The target was RIPOR family member 3-like, from Euteleostomi.

Target sequence: MQRAFSKCPPSRASRESLQELGRSLQECTEDMWLIEGALEVHLGEFHVRMKGLVGYARLCPGDQYEVLMRLGRQRWKLKGRIESDDSQTWDEEEKAFIPTLHENFEIKVTELRGLSSLAVGTVTCDITDFFTTRPHVIVVDITELGTIKLQLEVLWK

Starting minibinder sequence: SELAALERELNRLDRRDRRLYAMYRRVKKSPGGKSSRAQRMLRALTAEILRTEREIARVKREIRAQ

Structure prediction before any mutation:
Amino acid sequence: MQRAFSKCPPSRASRESLQELGRSLQECTEDMWLIEGALEVHLGEFHVRMKGLVGYARLCPGDQYEVLMRLGRQRWKLKGRIESDDSQTWDEEEKAFIPTLHENFEIKVTELRGLSSLAVGTVTCDITDFFTTRPHVIVVDITELGTIKLQLEVLWK
Amino acid sequence: SELAALERELNRLDRRDRRLYAMYRRVKKSPGGKSSRAQRMLRALTAEILRTEREIARVKREIRAQ
Repeated sequence: MQRAFSKCPPSRASRESLQELGRSLQECTEDMWLIEGALEVHLGEFHVRMKGLVGYARLCPGDQYEVLMRLGRQRWKLKGRIESDDSQTWDEEEKAFIPTLHENFEIKVTELRGLSSLAVGTVTCDITDFFTTRPHVIVVDITELGTIKLQLEVLWK
Repeated sequence: SELAALERELNRLDRRDRRLYAMYRRVKKSPGGKSSRAQRMLRALTAEILRTEREIARVKREIRAQ
């Protein structure tokens, strides 16, 4: 008795209603794309400030690092050193990026060893979290276990 | 020399660390990555990575002391 009803195909009217819902969802999706495009023209900039690397068990005095940040075609490359008192010296402090809603913020950290270099990690961040009205710090795990992290301060202007 | 031996050891440890992270990523991304076997392997890899990174720091400090 109950099992017989589960095998009936949908009626023609039910099928037409599903087709109309499908078209409405597609139109809604297309409208959202247009709204996103219009919003991008008003996104302003976000400013990224280098706060430093964190890694008690891994960072040693004398270590040198290169941090490359990229958003589409926009690039920012910094070189830094861990000093003998465990402070850090970086050759640049701040960079402005012009955001889009469809690009991700990529970070690559490399340890410099004389003429050679060692990749530490590459991480992709979703920039939608950068659009707040206050300066805020983001902490990015560079190694999968977080034994080296990167701290950035971000401000949307 | 002693410094050269330390620098060779550092290079060896760096290669070991990179290989351990590659294995960690492979196990974690695998279709069976949530299984008991995979989780035991991830714990073992974590321990070896942390041990290797402590050794790297020790060797760097020894090089600096030369």

All structures and binding effects described here were computed, and none was tested by experiment.

The first candidate, carrying the binder replacements Leu10Ser, Tyr21His and Arg64Phe, looked like a worse binder than the starting design in the prediction. Originally, Leu10 lay against target Arg113, Tyr21 touched target Thr143 and Glu144 and hydrogen-bonded to Thr147, and Arg64 bonded to the backbone of target Pro61. The candidate could not be placed reliably, and no single replacement could be blamed. The starting design remained the parent sequence.

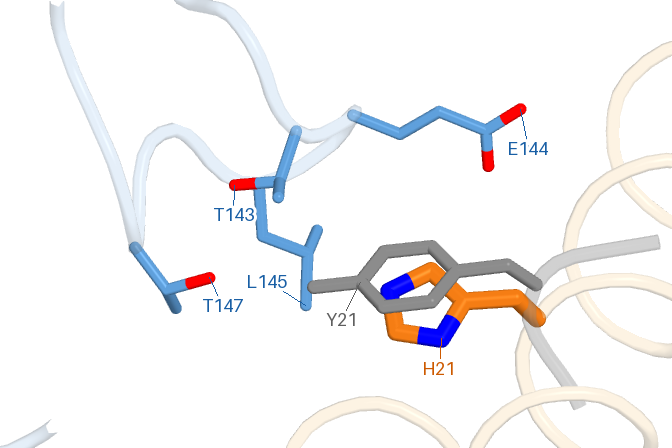
Tyr21His is shown with the old side chain in gray, the new one in orange, and target Thr143, Glu144, Leu145 and Thr147 in blue. In every panel, a dashed line is a polar contact in that particular model; a bond that most other predictions lack is treated as absent in the text.

For the candidate with Asp17Glu, Arg25Ser and Glu53Met, binding was expected to be weaker than the parent sequence's. In the parent, binder Asp17 and Glu53 formed salt bridges with target Arg58, and binder Arg25 paired with target Glu144. Removing the charges at 25 and 53 plausibly cost those attractions, though the modelled complex was too uncertain to confirm it. None of the replacements was kept.

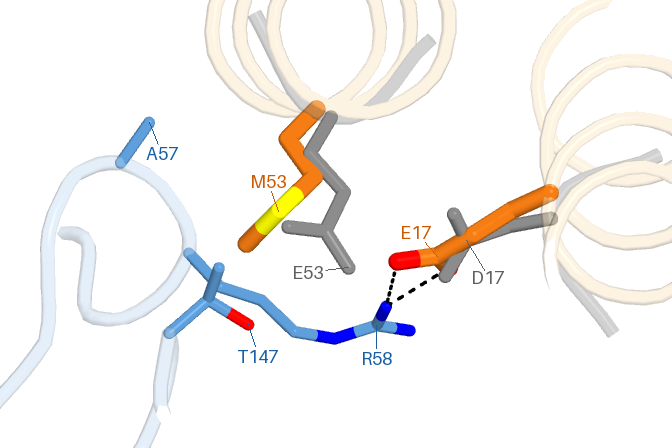
Glu53Met and Asp17Glu are shown with target Ala57, Arg58 and Thr147.

With Arg64Tyr, near the end of the binder's second helix, predicted binding went up. Arginine had touched target Pro61 and hydrogen-bonded to its backbone, whereas tyrosine rested against both Pro61 and Gly62. Proline and glycine offer a surface on which a flat ring can lie, which may have outweighed the loss of that bond and of the salt bridge from binder Asp17 to target Arg58. This candidate became the parent sequence.

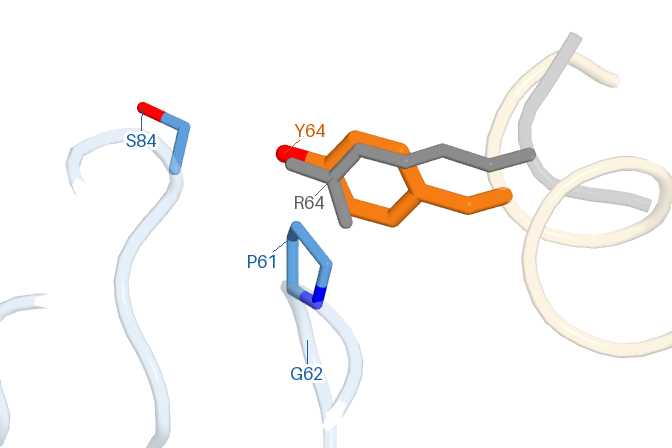
Arg64Tyr is shown with target Pro61, Gly62 and Ser84.

Asp17Gln with Tyr21His, both in the first helix, was flagged for lower predicted affinity and dropped. Asp17 had only grazed target Arg58, but Tyr21 had covered target Thr143, Glu144 and Leu145 and bonded to Thr147. Neither new residue held a consistent contact, and binder Glu53 lost its salt bridge to target Arg58. Histidine may have been too short to reach the loop, although its effect was not isolated.

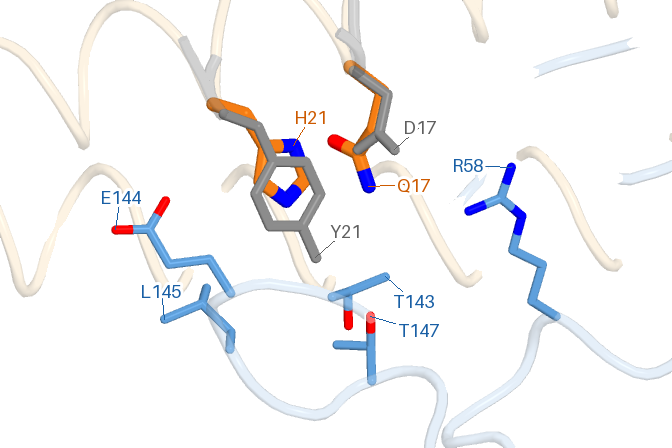
Tyr21His and Asp17Gln are shown with target Arg58, Thr143, Glu144, Leu145 and Thr147.

The Ala57Gly candidate looked like a better binder than the parent sequence when modelled. This second-helix alanine had brushed the target's Ala57 and Cys60, and glycine lightly touched Arg58 as well. Binder Asp17 regained its salt bridge with target Arg58, and binder Lys60 gained a hydrogen bond to that arginine's backbone. Glycine usually destabilizes a helix, but losing the methyl group may have let this one settle closer. The replacement was carried forward.

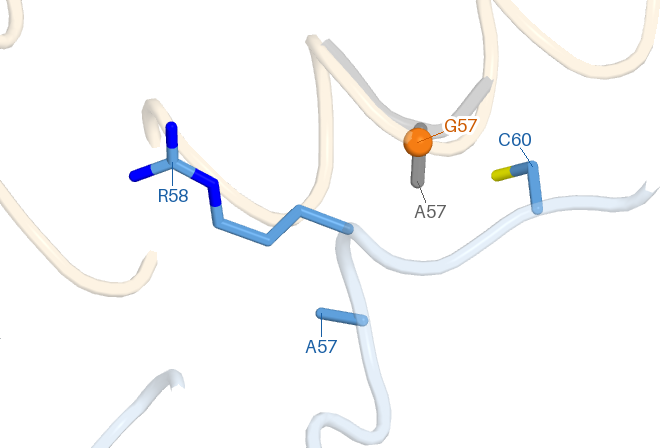
Binder Ala57Gly is shown with the target's Ala57, Arg58 and Cys60.

For Leu10Gln, in the first helix, binding was expected to be weaker than the parent sequence's. Leucine had leaned on target Arg113, and glutamine kept that contact while adding a hydrogen bond. An exposed hydrogen bond competes with water, so it may have been worth less than a nonpolar surface against the arginine's carbon chain. Leu10 stayed.

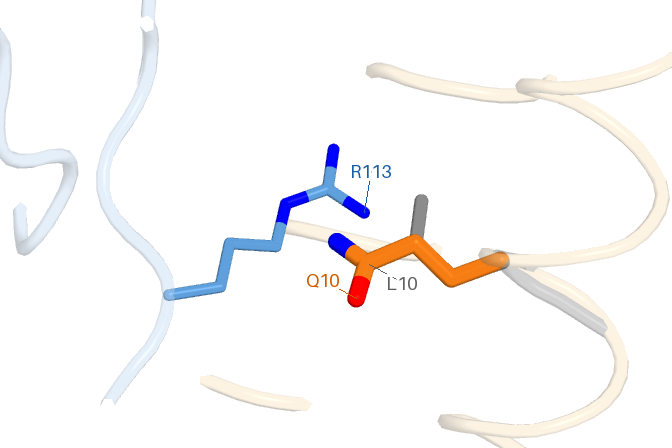
Leu10Gln is shown with target Arg113.

With Ile56Arg, in the second helix, predicted binding fell sharply. Isoleucine had made only glancing contact with target Arg58, and the candidate yielded no dependable arrangement on the target. A long, positive side chain beside that arginine may have repelled it or competed for its acidic partners. Ile56 was retained.

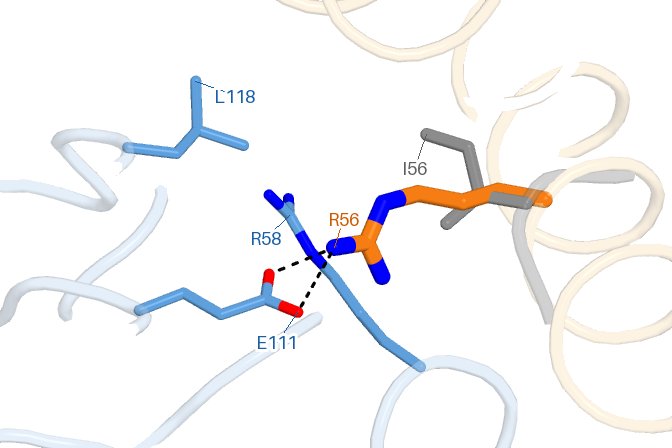
Ile56Arg is shown with target Arg58, Glu111 and Leu118.

Thr46Ala registered as about level with the parent sequence in predicted affinity. Both threonine and alanine at this second-helix position touched target Leu145, although binder Tyr21 lost its own contact with that leucine. The threonine hydroxyl apparently added little against a nonpolar partner. The parent sequence was left unchanged.

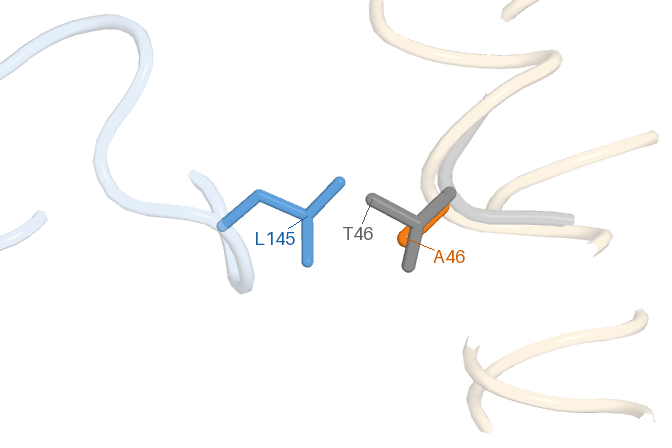
Thr46Ala is shown with target Leu145.

The Arg61Gln candidate looked like a worse binder than the parent sequence in the prediction and was set aside. From the second helix, arginine had lain against target Cys60, which glutamine scarcely reached. The arginine had no salt bridge to the target, so its value may have come from the packing surface of its longer side chain.

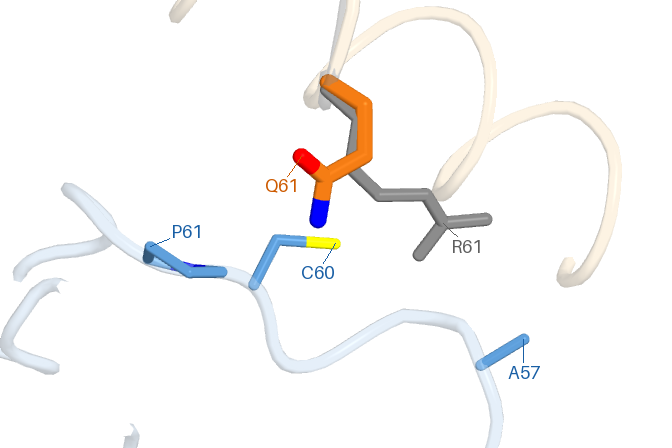
Arg61Gln is shown with target Ala57, Cys60 and Pro61.

For Glu53Tyr, midway along the second helix, binding was expected to be far weaker than the parent sequence's. Glutamate had formed a salt bridge with target Arg58 and a hydrogen bond with Thr147. Tyrosine hydrogen-bonded to both and also reached target Tyr56 and Ile148, but it carried no charge, and binder Lys60 now sat near the similarly positive target Arg58. Broader contact apparently could not make up for the lost charge pair, and Glu53 stayed.

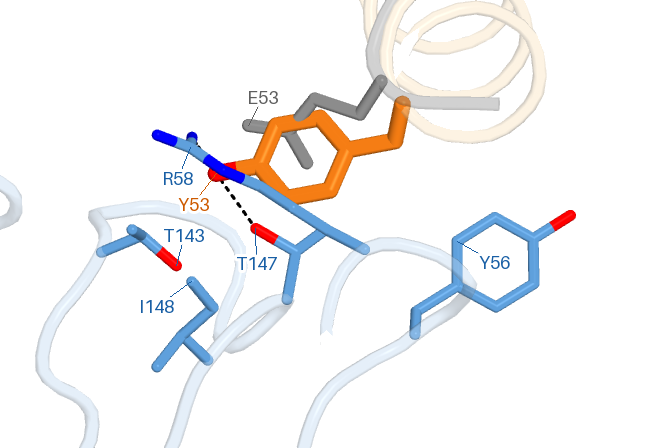
Glu53Tyr is shown with target Tyr56, Arg58, Thr147 and Ile148.

With Asp14Glu and Tyr21Phe together, predicted binding went down. Glu14 preserved the salt bridge to target Arg113, but lost contact with target Leu118 and approached the negative Glu111. Phe21 still covered target Thr143, Glu144 and Leu145, yet lacked the hydroxyl that had bonded to Thr147. Either the repulsion or the missing bond could have been responsible, and both replacements were discarded.

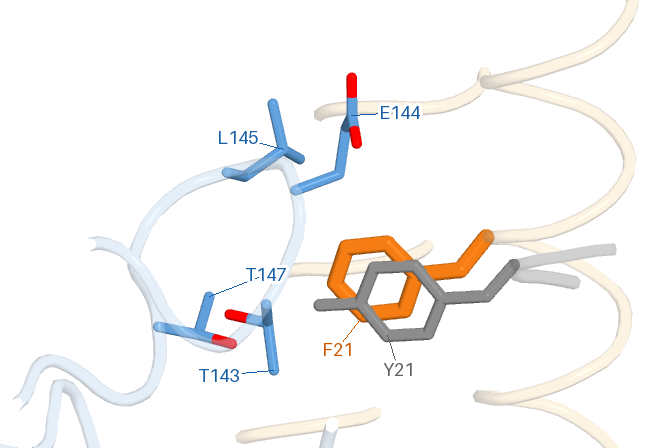
Tyr21Phe is shown with target Thr143, Glu144, Leu145 and Thr147.

Asp14Asn with Arg18Gln, in the first helix, was flagged for higher predicted affinity. Asn14 gave up the salt bridge to target Arg113 but stayed against Leu118, and Gln18 settled onto that leucine, which Arg18 had only skimmed. Binder Glu7 now paired with target Arg113, and binder Lys60 was no longer close to that positive charge. The rearranged charges or the added packing may have helped, and both replacements entered the parent sequence.

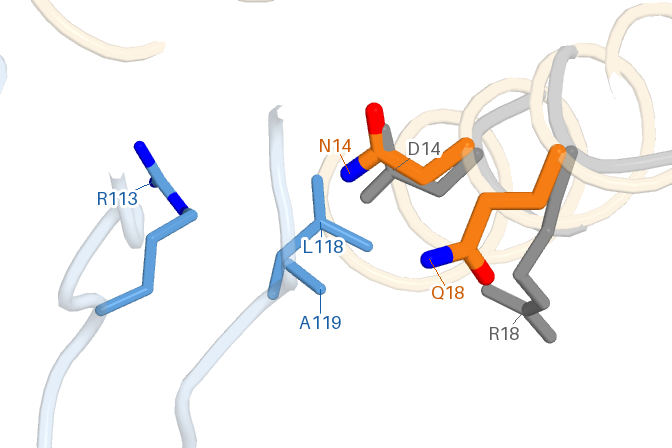
Asp14Asn and Arg18Gln are shown with target Arg113, Leu118 and Ala119.

The Tyr21Trp candidate looked like a worse binder than the parent sequence when modelled. Tryptophan still touched target Thr143, Glu144 and Leu145, but lost the hydrogen bond to Thr147. Binder Glu53 also stopped packing against that threonine, and binder Gln18 traded contact with target Leu118 for a bond to the Ala119 backbone. Bulk without a polar contact seemed insufficient at position 21, and the replacement was dropped.

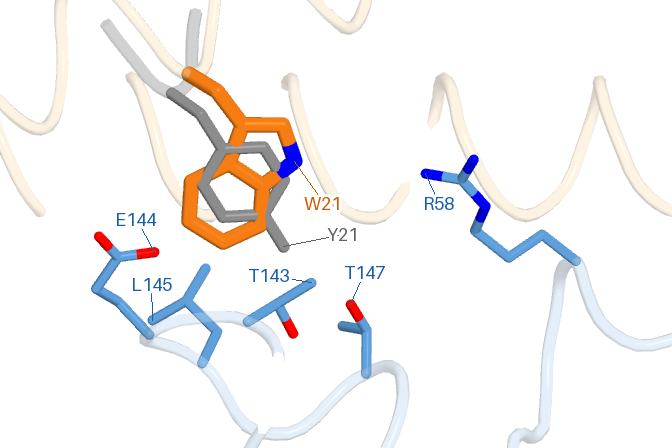
Tyr21Trp is shown with target Arg58, Thr143, Glu144, Leu145 and Thr147.

For the candidate with Glu7Asp, Glu53Ala and Tyr64Trp, binding was expected to be far weaker than the parent sequence's. The shorter Asp7 no longer reached target Arg113, and Ala53 lost target Arg58 and Thr147, touching Tyr56 instead. Trp64 lay on target Pro61 and Gly62 as tyrosine had. The missing salt bridges were the likelier cause, though their effects could not be separated. Nothing was carried forward.

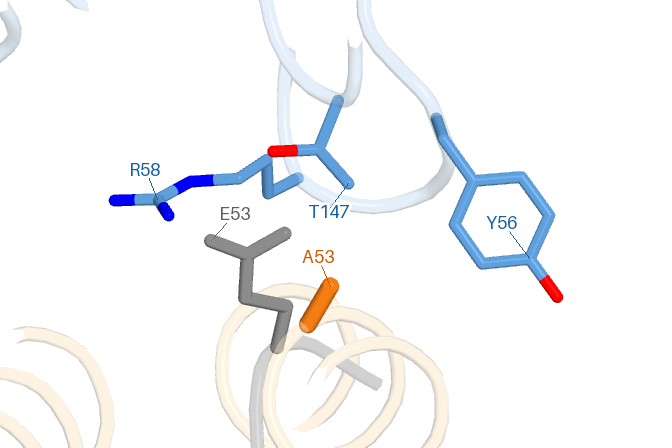
Glu53Ala is shown with target Tyr56, Arg58 and Thr147.

With Asp17Gln, Tyr21Arg and Ala44Arg, predicted binding went up. Arg21 gave up tyrosine's contacts with target Leu145 and Thr147 but stayed against Thr143 and Glu144, adding a salt bridge to Glu144 and a hydrogen bond to the Val120 backbone. Gln17 lost the salt bridge to target Arg58, while Arg44, like the alanine before it, made no lasting contact. Elsewhere, binder Asn14 bonded to target Arg58, and binder Leu50 and Glu53 met target Tyr56, though Glu53 lost its bond to target Thr147. The new polar contacts of Arg21 offered a plausible but unisolated explanation, and all three replacements joined the parent sequence.

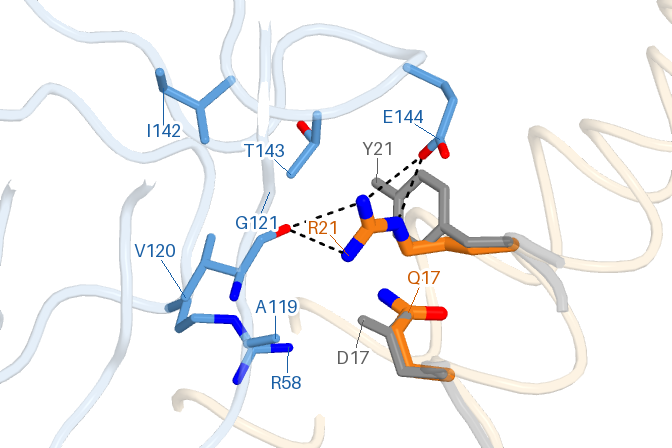
Tyr21Arg and Asp17Gln are shown with target Arg58, Val120, Thr143 and Glu144.

Asn14Glu with Lys60Gln registered a large drop in predicted affinity and was rejected. Asn14 had contacted target Arg58 and Leu118. Lys60 had formed salt bridges with target Asp63 and Glu111, along with hydrogen bonds to Tyr65 and the Arg58 backbone. No trustworthy complex emerged, but removing a positive charge and adding a negative one near these acidic residues was probably unfavorable.

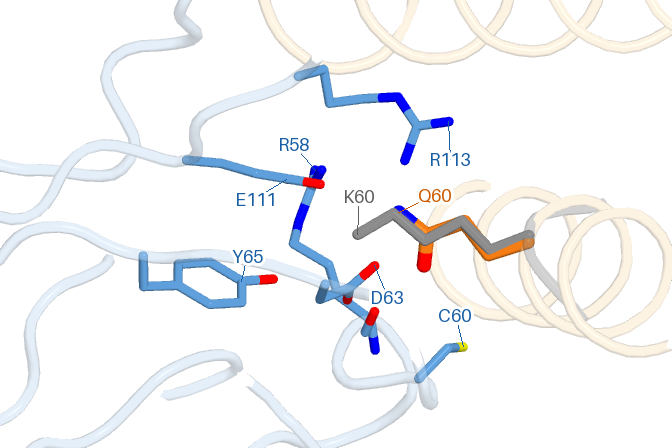
Lys60Gln is overlaid on the parent's pose, with target Arg58, Asp63, Tyr65 and Glu111.

The Ile49Pro candidate looked like a far worse binder than the parent sequence in the prediction. Isoleucine had rested against target Leu145, whereas proline merely grazed target Ile35, with the binder sitting differently on the target. Proline cannot donate a backbone hydrogen bond, so it may have distorted the second helix as well as removing a hydrophobic contact. Ile49 was kept.

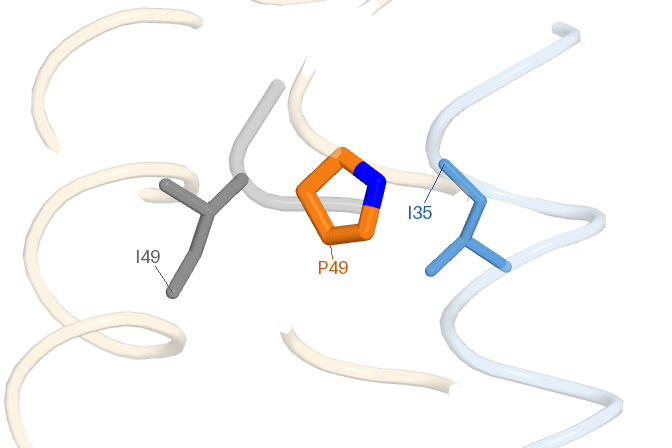
Ile49Pro is shown with target Ile35, with the parent binder overlaid on the candidate's pose.

For the candidate with Glu7Asp, Arg21Lys and Tyr24Lys, binding was expected to be far weaker than the parent sequence's. Glu7 had paired with target Arg113, Arg21 had engaged target Val120, Thr143 and Glu144, and Tyr24 had covered target Glu144 and Leu145. The candidate's placement was too uncertain to explain the result, though shorter charged side chains and the loss of an aromatic ring could each have contributed. The parent sequence stood.

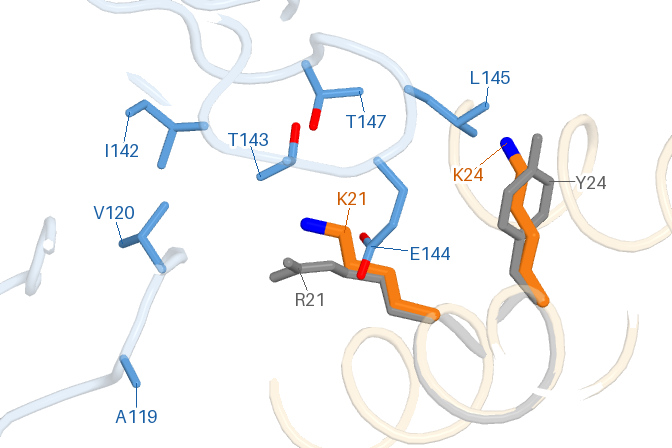
Arg21Lys and Tyr24Lys are overlaid on the parent's pose, with target Val120, Thr143, Glu144 and Leu145.

The best design overall carried Asp14Asn, Asp17Gln, Arg18Gln, Tyr21Arg, Ala44Arg, Ala57Gly and Arg64Tyr. It was predicted to bind far better than the starting design, and its interface was modelled with confidence.

Final sequence: SELAALERELNRLNRRQQRLRAMYRRVKKSPGGKSSRAQRMLRRLTAEILRTEREIGRVKREIYAQ

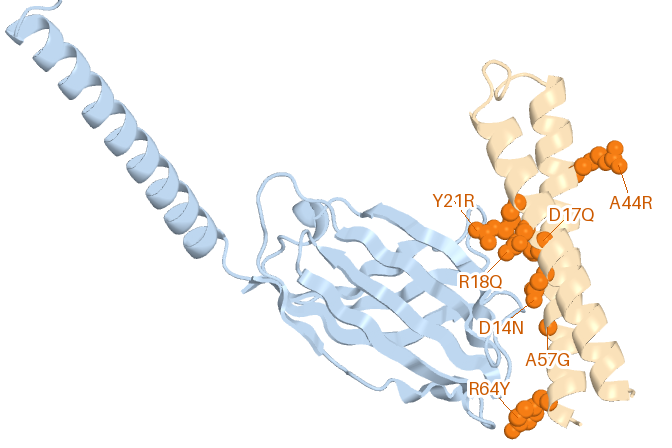
The final complex is shown with the target in pale blue, the binder in pale orange, and side chains that differ from the start as orange spheres.

The predictions favored a binder that matched the target's charges locally: Glu53 facing target Arg58, Lys60 facing target Asp63 and Glu111, Glu7 reaching target Arg113, and Arg25 beside target Glu144. Binder position 21 did best with a long side chain that made a polar contact, either tyrosine or, in the best combination, arginine. Neutral amides at binder positions 14, 17 and 18 were favored only as parts of combined changes.

Around those charges, the predictions favored close packing, with tyrosine at 64 over target Pro61 and Gly62, leucine at 10 along target Arg113, arginine at 61 against target Cys60, and glycine at 57. Binder Tyr24 and Ile49 covered target Leu145, while position 46 tolerated alanine. The changes to avoid were losing the acid at 53, placing arginine at 56 and putting proline at 49, along with the combinations that removed Lys60 or shortened Glu7. Extra contacts alone did not ensure better predicted binding when they came at the cost of a well-matched charge or nonpolar surface.